# Swapping side chains on a minibinder for EBO34_06720

Our target was the UPF0435 protein EBO34_06720 from Bacillales: MNLDQKTEENINIMLDEIKQKLQIVNAGAIKAEAFDLNKYDDLKDIHAYVMSKDNFSVNEMDGIVSELGQMRK

We started from this 78-residue minibinder: SAERERAIDENADDIMKLLGLKDPKVKEIIYRNLSEALDNGGPEYDFSKSSELLTLEPELRERIIVQMKAFLIGYPPQ

Structure prediction before any mutation:
Amino acid sequence: MNLDQKTEENINIMLDEIKQKLQIVNAGAIKAEAFDLNKYDDLKDIHAYVMSKDNFSVNEMDGIVSELGQMRK
Amino acid sequence: SAERERAIDENADDIMKLLGLKDPKVKEIIYRNLSEALDNGGPEYDFSKSSELLTLEPELRERIIVQMKAFLIGYPPQ
């Protein structure tokens, strides 16, 4: 998967993988259309961080979710 | 609206299922707090001041809050 291109498809992929990894139940949550494209590189950084770990504390999950919320348009 | 109420209800049910919760009072707390949050800033709503959520065990409360925030980030769906 090539995440170097700033596309809505790549944003949806990263969001889906983050939601799955954090066990977030709302599958219809943020879609790429609502995401601020200027925050693409920030999303990539969060995605890489989340995919690099096996376990997350509640505090870590809360911080990640809050940061994602700040990236909406 | 009926669409909003259904989305909240479905998300509350999903949270209950994920966390193994069966007490309908807990679902009512989730429902009311999601509804309140949607009226008062959405994802930026401050759940720390909810007296209803404070009745829950701290770890459970924080897990529920993570799920509610995730819903609020995505609502309304595109």

Every structure and every effect of a sequence change was computed, not measured.

## V66N and P77T

The first variant swapped the binder's Val66, which sat in helix 4 against the target's Met61 and Asp62, and Pro77, a loop residue with no steady contact. Predicted binding was far worse than that of the starting design. No reliable complex emerged, perhaps because polar asparagine suited that packed site poorly, though the swaps were not separated.

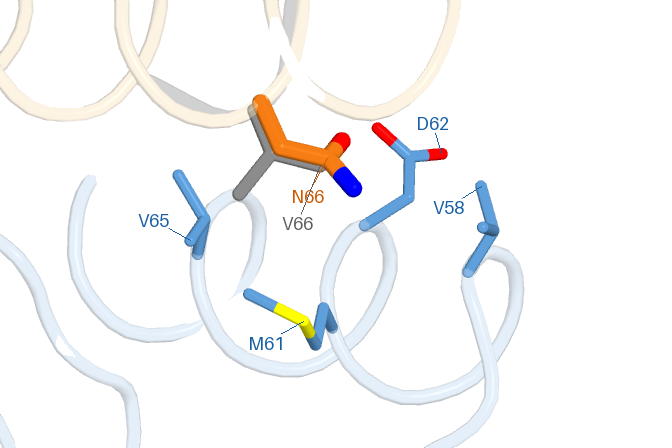
V66N beside the target's Val58, Met61, Asp62 and Val65, with the old side chain gray, the new one orange and target residues blue. Throughout, dashed lines are the polar contacts of just the one model drawn; a bond that most other predictions lack is treated as absent in the text.

## Q78W

At the binder's very end, Gln78 rested on the target's Ala34. With tryptophan there, modelled binding moved neither up nor down, and the start remained the current lead. The ring found no lasting partner and the binder's Ile73 stopped packing against the target's Arg72, apparently at little cost.

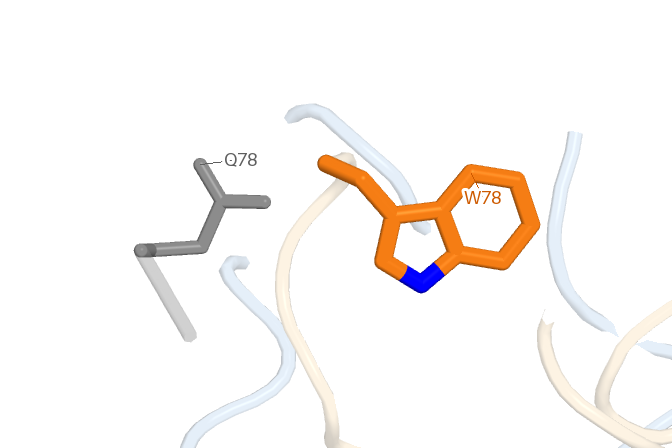
Q78W, with the old binder laid onto the new pose and no target residue close enough to draw.

## V66N and Q78T

Here asparagine again replaced Val66, beside the target's Met61 and Asp62, while threonine replaced Gln78, beside its Ala34. The pair was predicted to make a far looser binder, and no trustworthy pose was found. Since both variants carrying V66N fell badly, losing the hydrophobic valine was the likeliest cause, although it was never tested alone.

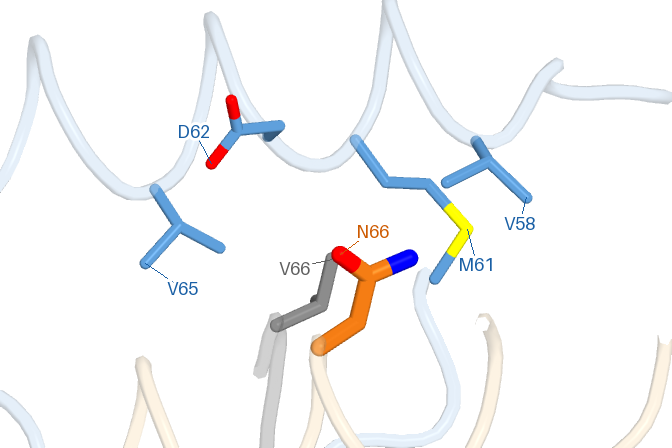
V66N among the target's Val58, Met61, Asp62 and Val65.

## E62I

Further back along helix 4, the binder's Glu62 only grazed the target's Val58. Set against the current lead, the prediction for E62I came out better, and we kept the swap. Ile62 packed against Val58, as now did the binder's Glu59. A branched hydrocarbon probably covered that valine better than a charged side chain that prefers water.

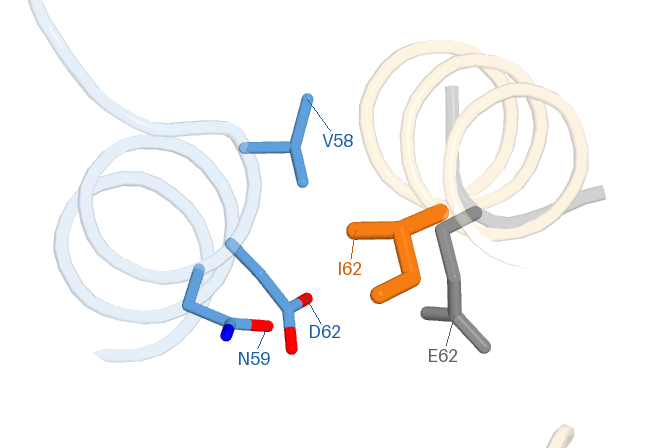
E62I near the target's Val58, Asn59 and Asp62.

## I73V

The binder's Ile73, also in helix 4, nestled among the target's Ile30, Val65, Gly69 and Arg72, with a backbone hydrogen bond to that arginine. With valine there, the complex was expected to be far less stable than the current lead's. The binder could not be placed with confidence. Valine is just one carbon smaller, which suggested that this site needed close filling.

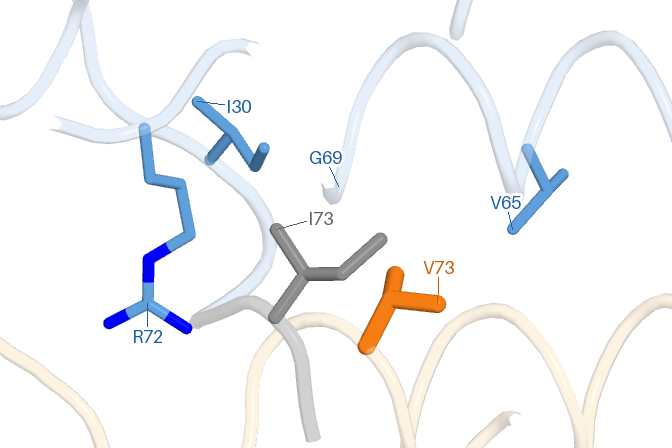
I73V with the target's Ile30, Val65, Gly69 and Arg72.

## D14A

Over in helix 1, the binder's Asp14 leaned on the target's Val25. When alanine took its place, predicted binding stayed flat, and the current lead stood. Ala14 still touched Val25, so the acidic group seemed dispensable. Elsewhere, the binder's Gln67 gained packing against Val25, while its Pro43 left the target's Arg72.

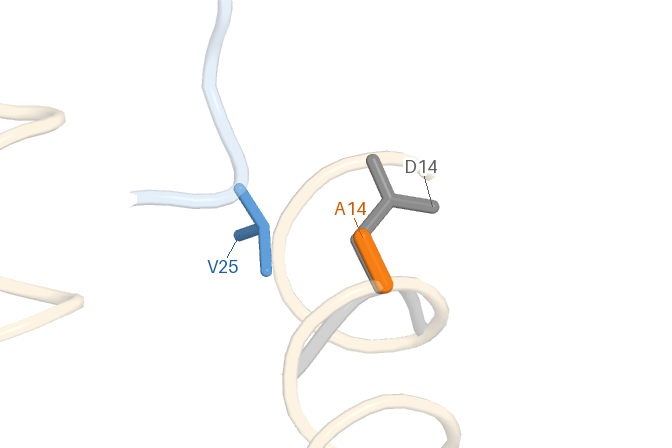
D14A next to the target's Val25.

## P43D and E59V

Next came the binder's loop residue Pro43, which lay against the target's Arg72, and Glu59 of helix 4, which met the target's Val58. Computed binding after both swaps was far worse than the current lead's. On paper, aspartate near arginine and valine near valine looked reasonable, yet no dependable pose appeared. Losing proline's rigidity or putting valine in a helix might have disturbed the binder, but neither swap could be singled out.

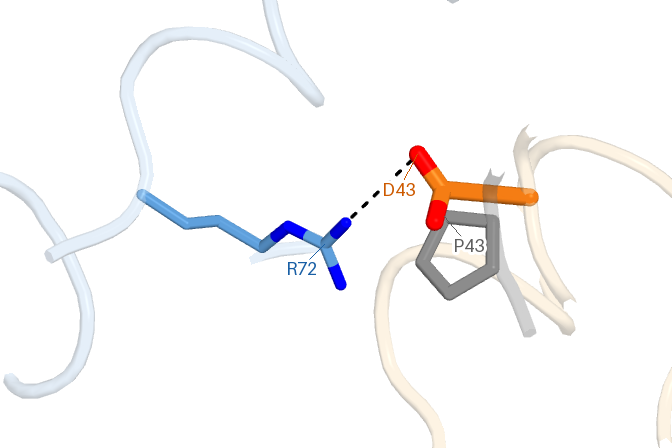
P43D beside the target's Arg72.

## N11Q and D14A

This variant changed two binder residues in helix 1: Asn11, which brushed the target's Val25 and Asn26, and Asp14, which rested on Val25. Modelled binding moved upward, and both swaps joined the current lead. Gln11 formed a hydrogen bond to Asn26, while Ala14 stayed on Val25. Because D14A alone had been neutral, glutamine's longer reach probably supplied the gain.

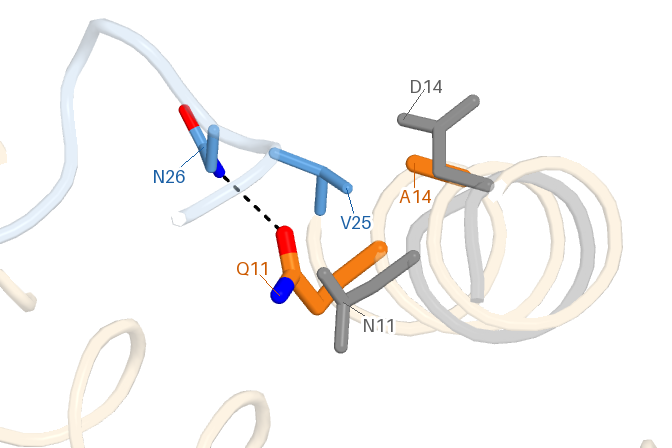
N11Q and D14A with the target's Val25 and Asn26.

## E44H

Histidine then replaced the binder's Glu44, a loop residue hydrogen-bonded to the target's Gln70. This was predicted to make a tighter binder, which became the current lead. His44 only skimmed the target's Gly69, and packing disappeared between the binder's Pro43 and Gln67 and the target's Arg72 and Ile24, respectively. The contacts did not explain the improvement.

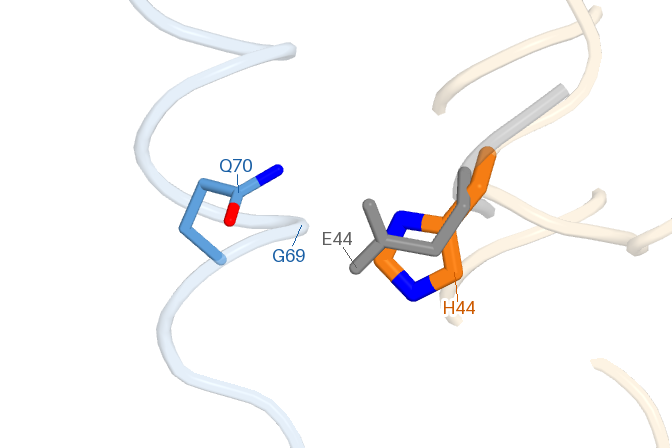
E44H near the target's Gly69 and Gln70.

## I62Q

Back in helix 4, glutamine replaced Ile62, which covered the target's Val58. Against the current lead, the prediction was far worse. Gln62 still reached Val58, but the binder's Glu59 no longer did. Touching the valine was apparently not enough, and a polar amide was probably a poor substitute for a hydrophobic partner.

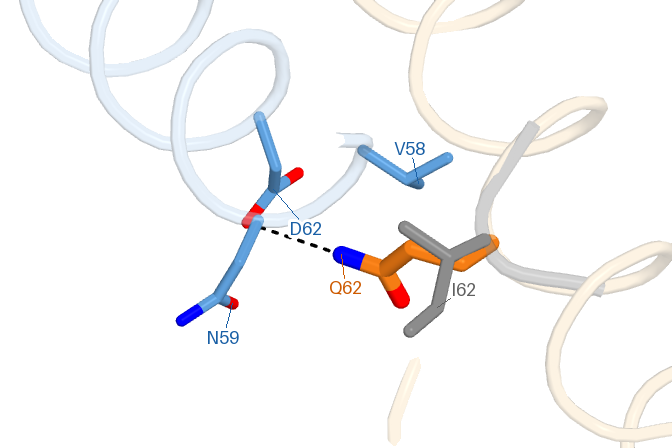
I62Q beside the target's Val58, Asn59 and Asp62.

## I62Q and I73V

Two familiar swaps now came together, at Ile62, on the target's Val58, and at Ile73, among its Ile30, Val65, Leu68, Gly69 and Arg72. The complex was expected to be far less stable than the current lead's.

Gln62 stayed on Val58, while Val73 kept the backbone hydrogen bond but lost Val65 and Leu68, consistent with an underfilled site. The binder's Glu59 left Val58, and its Ala70 replaced Lys69 against the target's Val65. Each swap had hurt alone, so both probably contributed.

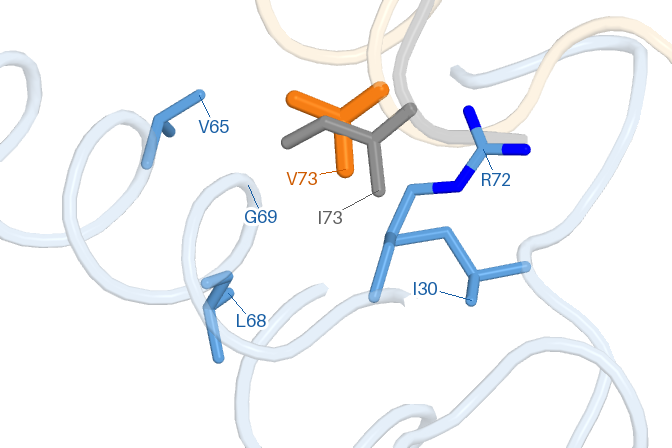
I73V among the target's Ile30, Val65, Leu68, Gly69 and Arg72.

## F71L and I73Y

Here tyrosine replaced Ile73 in that same site, and leucine replaced its helix neighbor Phe71, which grazed the target's Asn26 and Ala27. With both applied, computed binding went down sharply from the current lead.

Leu71 met the target's Val25 and Gly28, and Tyr73 traded the target's Leu68 for Ser66. The binder's Pro43 and Tyr75 gained contacts with the target's Arg72, while its Lys69 left Val65. New contacts were evidently no guarantee. The bulky tyrosine may have fitted poorly, though F71L could have shared the blame.

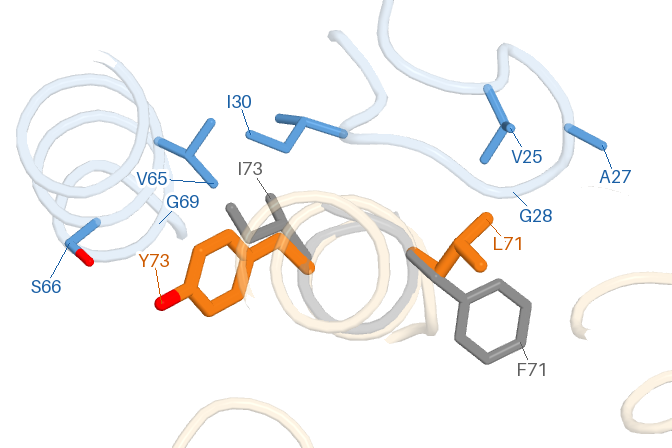
I73Y and F71L with target residues including Val25, Gly28, Ile30, Val65 and Ser66.

## K69L

The binder's Lys69, in helix 4, formed a salt bridge with the target's Asp62, hydrogen-bonded to its Ser66 and lay along its Val65. Predicted binding after K69L was far worse than the current lead's, with no convincing pose. Leucine can mimic lysine's hydrocarbon stem but not its charged tip, so the polar interactions were the likely loss.

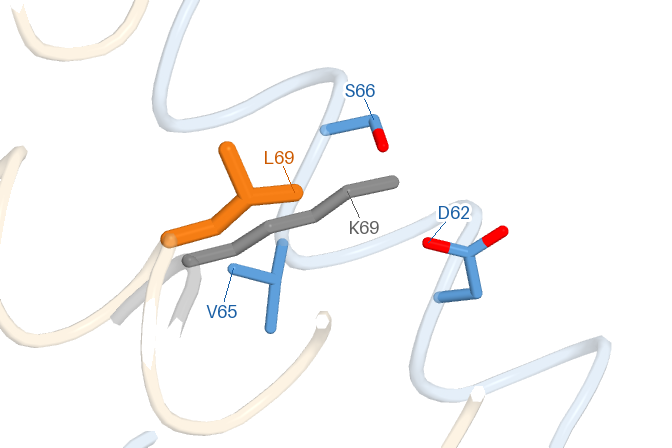
K69L beside the target's Asp62, Val65 and Ser66.

## L18A

In helix 1, the binder's Leu18 also lay against the target's Val25. Trimming it to alanine left modelled binding about level, and the swap was not kept. Ala18 still met Val25, suggesting that leucine's extra bulk added little.

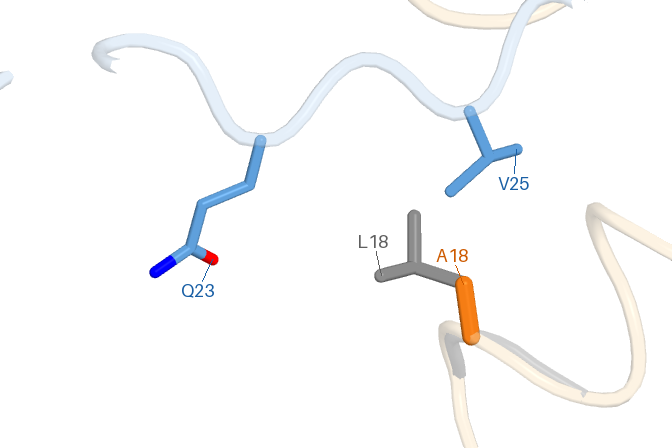
L18A near the target's Gln23 and Val25.

## I62E

This swap returned the binder's Ile62, on the target's Val58, to the original glutamate. It was predicted to make a far looser binder than the current lead. Glu62 touched Val58 but sat near the target's like-charged Asp62. The binder's Glu59 again lost Val58, while its Gln11 gained packing against the target's Asn26. Repulsion may have contributed, but neutral glutamine had also fared badly, so lost hydrophobicity fitted both results.

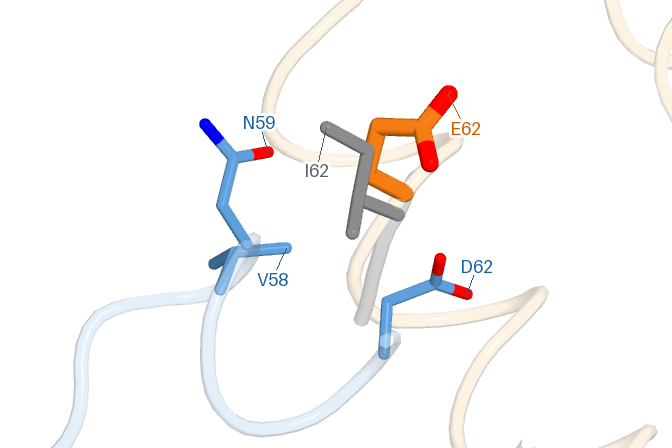
I62E with the target's Val58, Asn59 and Asp62.

## R63Q and Q67L

In helix 4, the binder's Arg63 rested on the target's Val58, and Gln67 hydrogen-bonded to the target backbone at Gln23 and Val25. With both swapped, the prediction was far worse than for the current lead.

Gln63 scarcely reached Val58, and Leu67 only brushed the target's Ile24. The binder's Ala14 and Leu18 came off Val25 and its Glu59 off Val58, while its Pro43 and His44 gained contacts around the target's Gly69, Gln70 and Arg72. Leucine's side chain cannot form hydrogen bonds, which may have let the binder shift, but neither swap was isolated.

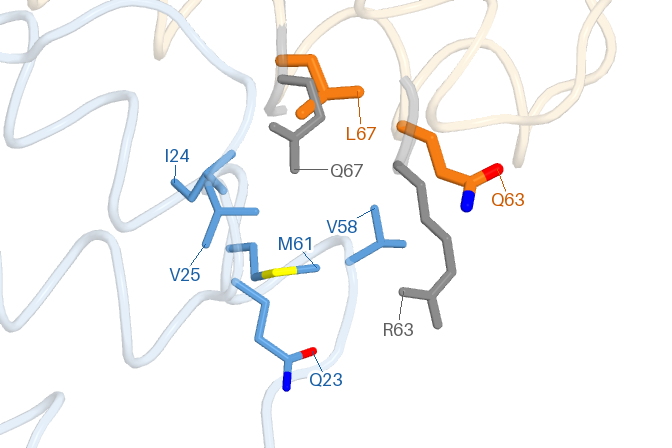
Q67L and R63Q with the target's Gln23, Ile24, Val25, Val58 and Met61.

## What this target wanted

The best design carried N11Q, D14A, E44H and E62I, had a confidently modelled interface, and was predicted to bind far better than the start: SAERERAIDEQADAIMKLLGLKDPKVKEIIYRNLSEALDNGGPHYDFSKSSELLTLEPELRIRIIVQMKAFLIGYPPQ

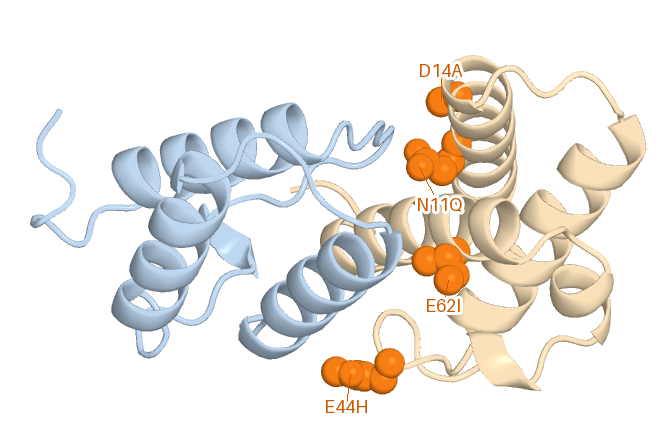
The whole final complex, with the target pale blue, the binder pale orange and side chains that differ from the start as orange spheres.

The predictions favored an interface carried by the binder's helix 4. They preferred hydrophobic Ile62 on the target's Val58, closely fitting Ile73 among its Ile30, Val65 and Leu68, and probably Val66 on its Met61. Alongside these they favored positive Lys69 facing the target's Asp62 and Ser66, and probably the amides of Gln67 and, in helix 1, Gln11, both bonded to the backbone of the target's Val25 in the final model.

Binder positions 14, 18 and 78 tolerated the single swaps tried, and histidine was preferred at 44 for unclear reasons. The changes to avoid, by these predictions, were polar side chains at binder position 62 and probably 66, losing the lysine at 69, and shrinking or probably enlarging Ile73.